# A helical minibinder against a mite protein

The target was the motile sperm domain-containing protein 2-like from Psoroptidia, possibly a single domain of it.

Target sequence: MATEATRNQLAVIENLDEKIKEVRQYIEEQYEKNKELYDESDMERIRNDDWTVERFIRRRKTLKESKEMLDNTLKFRHEMAMPRLKDDDFPEEFHKIGTIFCYCNDKQGNGMIYFRVRLHRKVKELEHDFKQFILYQVEKMDRITNGNGMAIVFDLKGTGLANLDMDMIWFLVSSLLNYYPIGINYILVYELPWLFQSAWNVIKGWLPTETRNKIKFCKEDEIFDYINRENLPMYLGGTCRINYHHVPKNSRTSMEIGQERGKTPKEINKYLKQFQPLLDEADEESKILLSEN

Starting binder sequence: SDEEIEAIEELLEQLLSMLQDLIDFFFGHKHGHHPFFGNSSYSRRFREFFKRNHDDDDDDEAFIALQIIEALQLISQVIREYRRLRR

The site ran from the target's Leu161 and Ala162, through a loop containing Asp165 and Met166, to helices bearing Trp170, Val202 and Trp206, with Lys122 at one edge. The binder had three helices and 87 residues, so residues numbered above 100 belong to the target, as does Arg60.

All structures and outcomes here were computed by structure prediction, and none was measured in an assay. Each trial was compared with the template, the best design up to that point.

## Contacts along the three helices

Trial 1, A7M/R52Y/Q67T/E70V, was predicted to diminish binding greatly. In the template, helix 3 hydrogen-bonded through Gln67 to the Val202 backbone and through Glu70 to Asn201. Threonine is shorter and valine has no polar group, so both bonds may have been lost, but the variant could not be placed reliably.

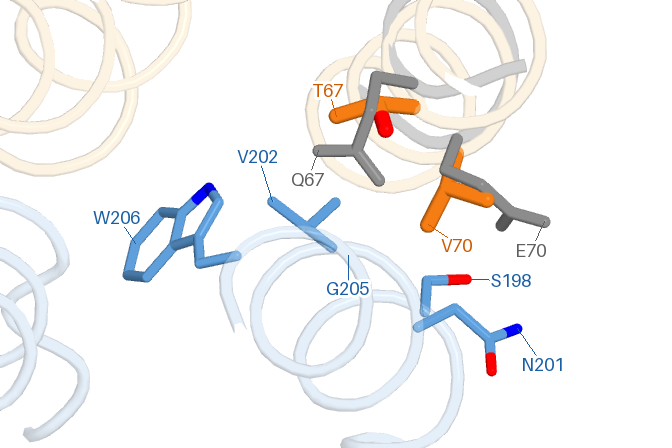
E70V and Q67T overlaid on the template's pose near Asn201 and Val202, with old side chains gray, new ones orange and target residues blue. Only one of the repeated predictions is pictured each time, with dashes for its possible hydrogen bonds; the description keeps to bonds found in a majority of the models.

In trial 2, A7I/L11A/Y42L/F63L gave a large predicted loss. Leu11 had rested against Leu161 and Leu164, Tyr42 had hydrogen-bonded to Asp167, and Phe63 had covered Gly205. Smaller side chains might not fill these roles, although the binder's position was too uncertain to tell.

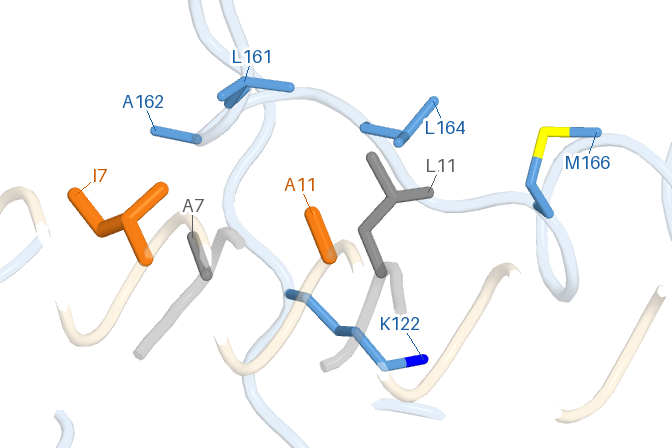
L11A and A7I near target Lys122, Leu161, Ala162 and Leu164.

Trial 3 introduced F49S/F63H/Q73Y/E81M, which was expected to hurt badly. No dependable arrangement emerged. Phe49 had lain against Trp170, Ser174, Leu177 and Trp206, a mostly nonpolar patch that a small, polar serine would probably leave uncovered.

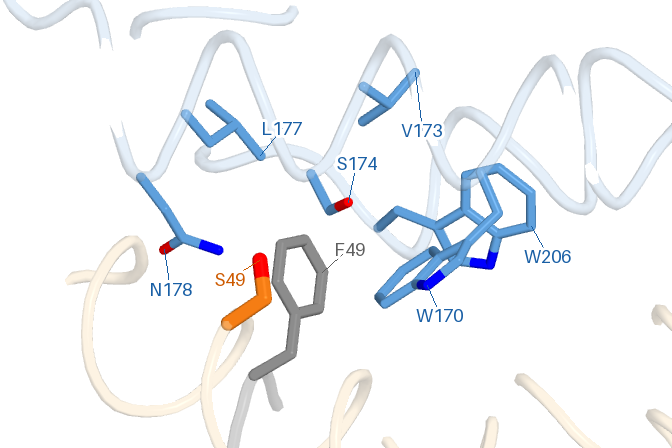
F49S beside target Trp170, Ser174, Leu177 and Trp206.

Trial 4, I8L/E10D/S41P/A71L, was predicted to boost binding and became the template. Ala71 had only grazed Val202, whereas the larger leucine settled against it, plausibly improving the hydrophobic fit. Shortening Glu10 to aspartate moved its salt bridge from Lys124 to Lys122. Leu8 kept isoleucine's contacts with Leu161 and Ala162, and Pro41 had no consistent partner. No replacement could be credited alone.

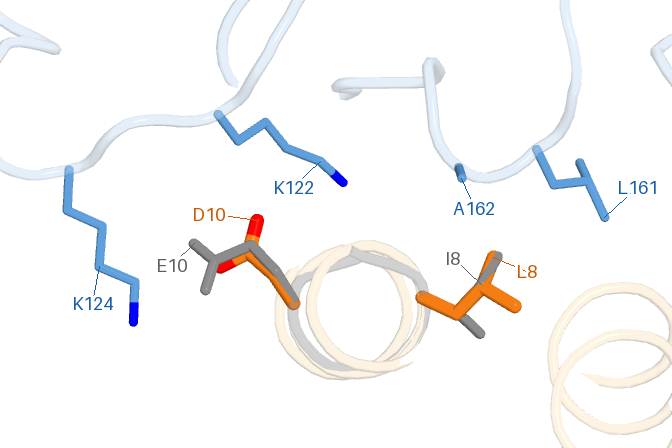
I8L and E10D with target Lys122, Lys124, Leu161 and Ala162.

## Helix 2 and the target's tryptophans

With Y42F/R45F/F46L/I64L, trial 5 produced a predicted gain and was carried forward as the template. None of these positions had held a consistent contact in the trial 4 design. Now the binder shifted: Phe42 met Trp170, Phe45 spanned Trp170, Ser174 and Trp206, and Leu46 reached Trp206, which Leu64 just brushed. Met18 moved from Trp206 to Trp170, and Leu22 joined Trp206. Covering the broad tryptophan rings with nonpolar side chains probably outweighed losses such as Glu70's hydrogen bond to Asn201.

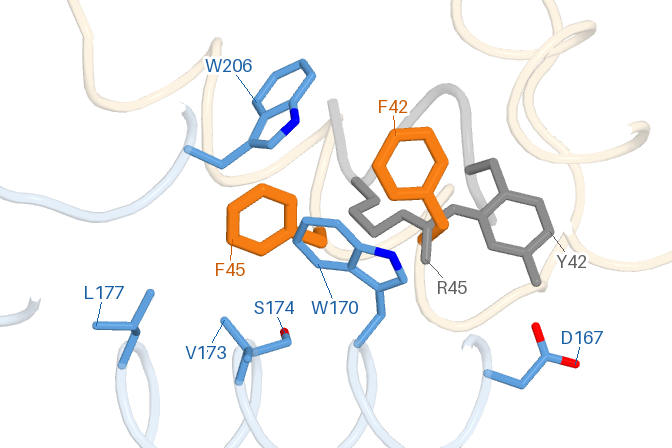
R45F and Y42F against target Trp170, Ser174 and Trp206.

A large predicted loss followed F42I/F45Y/F49Y/L71F in trial 6. Ile42 scarcely reached Trp170, and Tyr49 lost phenylalanine's contact with Trp206. Tyr45 hydrogen-bonded to the Trp206 backbone but left Ser174, while Phe71 stayed on Val202. The new bond apparently did not compensate for poorer coverage of the tryptophans.

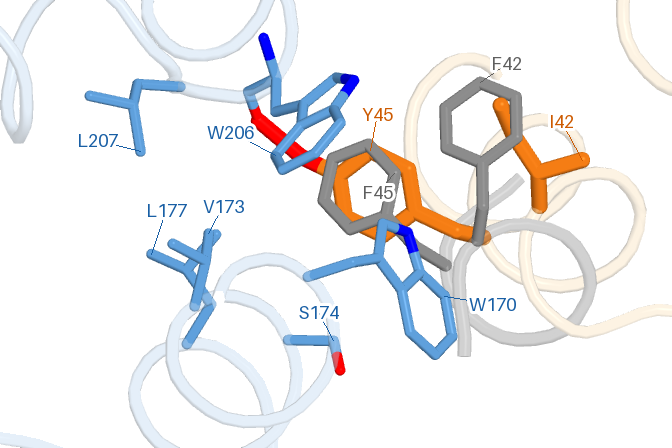
F45Y and F42I near target Trp170, Ser174 and Trp206.

## The Leu161 to Asp167 stretch and its neighbors

Trial 7, L11W/E48R/F49S/L71I, was expected to hurt severely. The template's Leu11, Phe49 and Leu71 had touched Leu164, Trp206 and Val202, respectively. Tryptophan may have crowded Leu164, and serine offered little to Trp206, but without a trustworthy model of the complex these remained guesses.

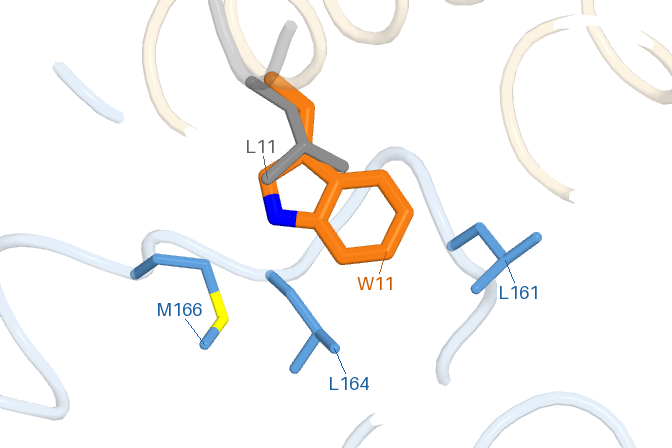
L11W beside target Leu161, Leu164 and Met166.

For trial 8, E4A/Q14I/E70Q/L71I, the predicted loss was large. Gln14 had hydrogen-bonded to Asp165 and the Met166 backbone. Isoleucine's side chain cannot make such bonds, and it kept only a contact with Asp167, suggesting that this loop suits a polar partner. Ala4 also let go of Ala162, and Ile71 only skimmed Val202, while Gln70 preserved glutamate's contacts.

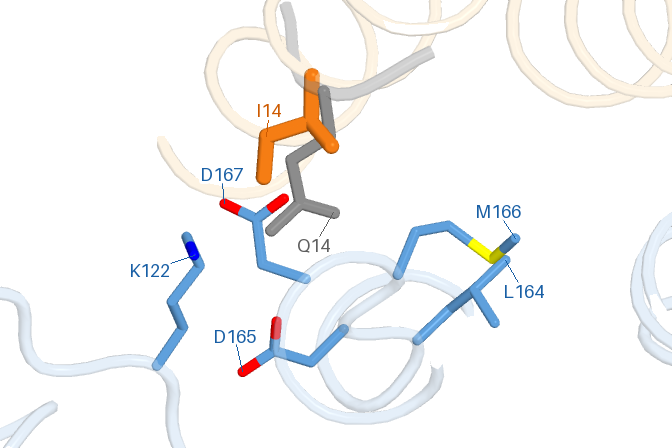
Q14I facing target Asp165, Met166 and Asp167.

L8F/M18F/L46N/Q77K, in trial 9, was predicted to diminish binding sharply. Phe8 and Phe18 both touched more of the target, and Lys77 kept glutamine's hydrogen bonds to the Leu195 backbone and Ser198 while reaching Leu161. However, polar Asn46 lost Trp206, as did Leu22. Uncovering that ring may have mattered, though the contacts did not fully explain so large a drop.

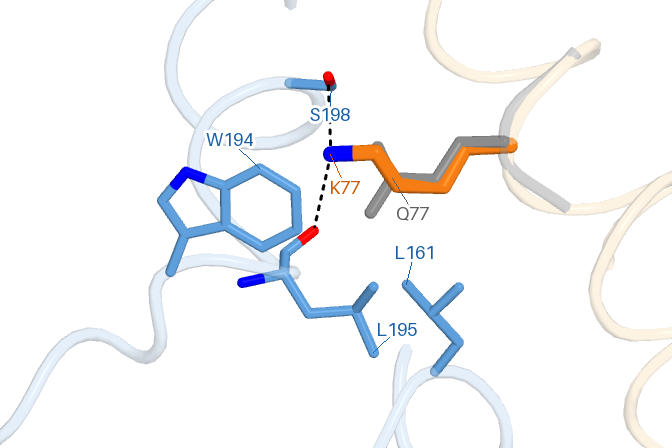
Q77K near target Leu161, Leu195 and Ser198.

## Around Trp170 and Trp206

Trial 10 combined P41R/F42L/F49Y/F63Q, for a steep predicted loss. The template's Pro41 had nestled against Asp167, Trp170 and Phe171, whereas arginine made only a salt bridge to Asp167. Leu42 retained Trp170, but Tyr49 moved from Trp206 to Leu207 and Pro208, and Gln63 left Gly205 and Trp206. The charge pair seemed a poor trade for this surface coverage.

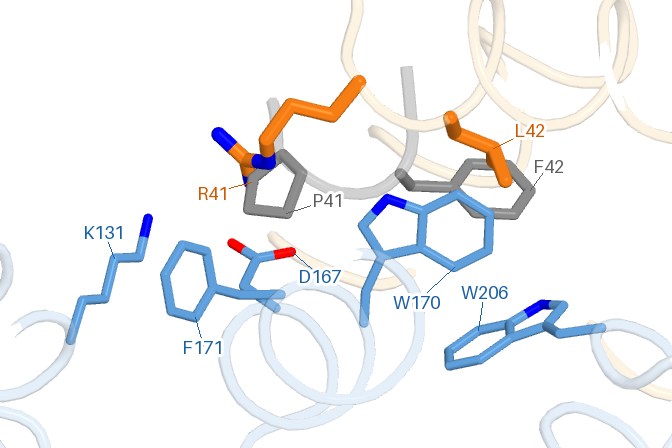
P41R and F42L with target Asp167, Trp170 and Phe171.

In trial 11, E4K/D10K/F45N/F49L was expected to hurt, though less severely. Lys10 gave up the salt bridge to Lys122, hydrogen-bonding to its backbone instead. Asn45 touched only Trp170, where phenylalanine had also reached Ser174 and Trp206. Lys4 and Leu49 kept their partners, so the lost charge pairing and the missing ring were plausible causes.

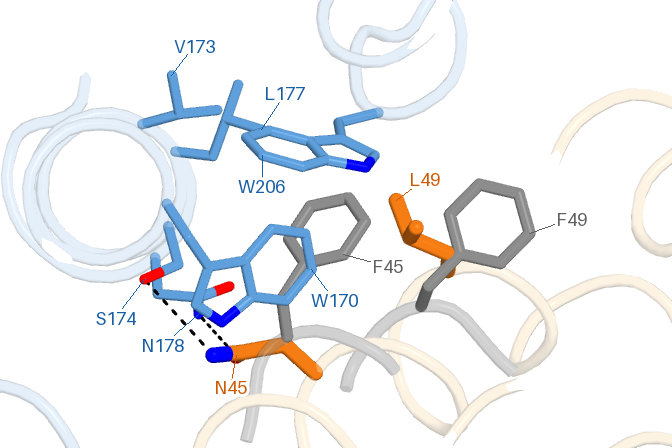
F45N and F49L near target Trp170, Ser174 and Trp206.

## The flanks of the tryptophan patch

Trial 12, L11Y/F49I/F63A/Q77Y, brought a major predicted loss. Tyr11 added Leu161 to its Leu164 contact, but neighboring Gln14 lost its bond to Asp165. Ile49 left Trp206 for Pro208, Ala63 made no lasting contact, and Tyr77 exchanged glutamine's hydrogen bonds for contact with Trp194. Both polar anchoring and nonpolar coverage appeared to suffer.

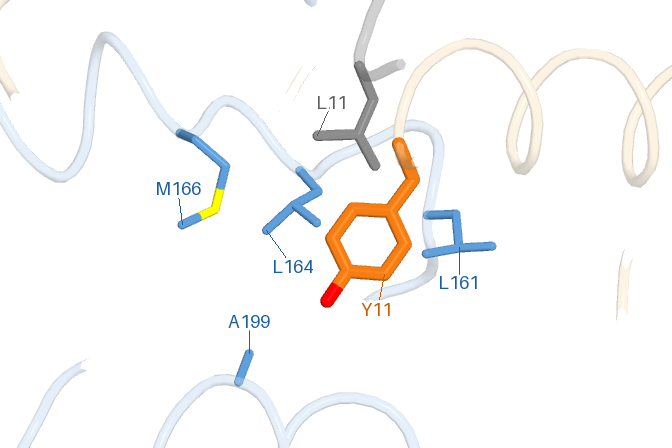
L11Y beside target Leu161, Leu164 and Met166.

Trial 13 made A7V/F45W/F49D/F63V and was predicted to diminish binding substantially. Val7 stayed on Ala162, and Trp45 held both tryptophans but lost Ser174. Asp49 traded Trp206 for a hydrogen bond to Asn178, and Val63 fell away from Gly205 and Trp206. Glycine leaves a flat stretch of helix exposed, which a phenyl ring probably covers better than valine.

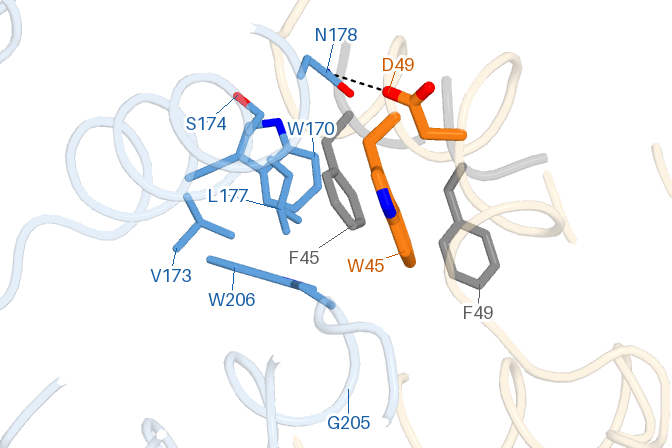
F45W and F49D near target Trp170, Asn178 and Trp206.

M18Y/F45M/F63Y/Q67V was expected to hurt greatly in trial 14. Every replaced residue had touched Trp170 or Trp206, so the whole patch may have been disturbed. The binder could not be positioned with confidence, leaving the cause unresolved.

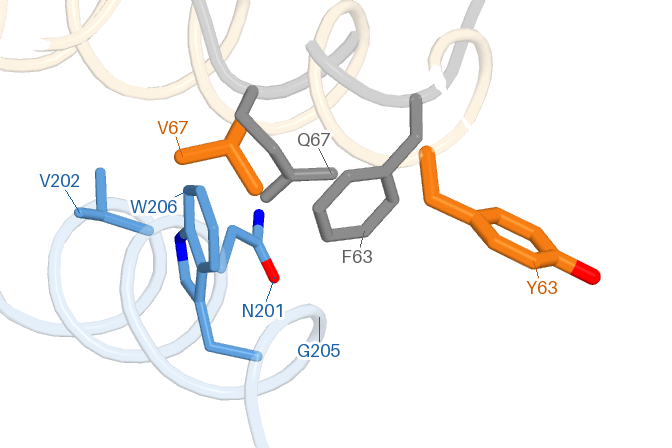
F63Y and Q67V overlaid on the template's pose near target Val202, Gly205 and Trp206.

Trial 15, P41S/L46F/F49W/R52K, left predicted binding essentially unchanged, and the template stayed. Ser41 kept proline's partners and added hydrogen bonds to Lys131 and Asp167. Phe46 and Trp49 both remained on Trp206, and Lys52, like arginine, sat near the similarly charged Arg60. Gln14 and Met18 lost some contact with Met166, and Phe50 left Trp206, perhaps offsetting the new bonds.

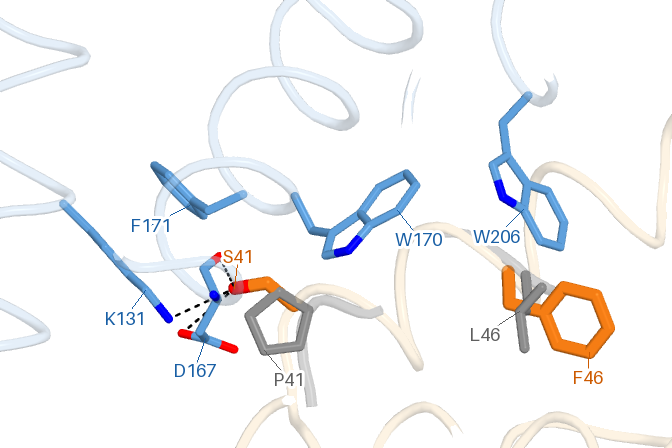
P41S and L46F with target Lys131, Asp167, Trp170 and Trp206.

## The complete interface

The best design came from trial 5 and carried I8L/E10D/S41P/Y42F/R45F/F46L/I64L/A71L. It was a large predicted gain over the start, with a confidently modelled interface.

Final binder sequence: SDEEIEALEDLLEQLLSMLQDLIDFFFGHKHGHHPFFGNSPFSRFLREFFKRNHDDDDDDEAFLALQIIELLQLISQVIREYRRLRR

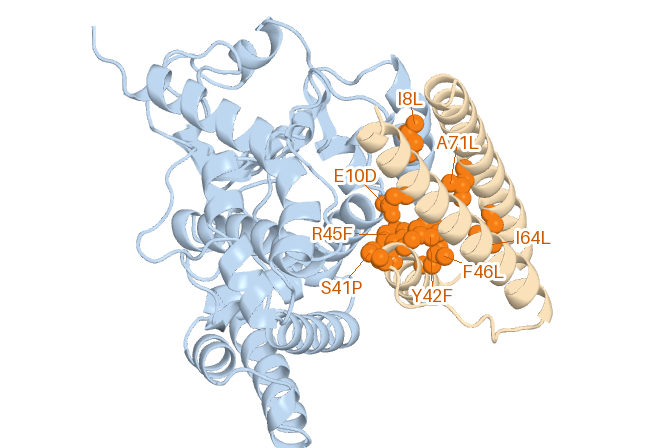
The final complex, with the target pale blue, the binder pale orange and side chains that differ from the start as orange spheres.

## What the target wants from a binder

Because replacements always came in groups, preferences at single positions are inferences. Above all, the predictions favored nonpolar coverage of Trp170 and Trp206. That meant phenylalanine at binder positions 42, 45 and 63, leucine or phenylalanine at 46, and phenylalanine or tryptophan at 49, supported by Met18 and Leu22. Compact proline or serine suited position 41.

Around this patch, they favored binder leucines at 8, 11 and 71, facing Leu161, Leu164 and Val202. Polar anchors completed the interface: Asp10 paired with Lys122, Gln14 bonded to Asp165 and the Met166 backbone, and Gln77 bonded to the Leu195 backbone and Ser198.

The predictions argued against small polar or charged side chains at 45, 46 and 49, and against trading nonpolar coverage for an isolated hydrogen bond or salt bridge. Aromatic character alone was no guarantee, since tyrosine at 45, 49 or 63 and tryptophan at 45 appeared only in large predicted losses, as did every replacement of Leu11 or Phe63.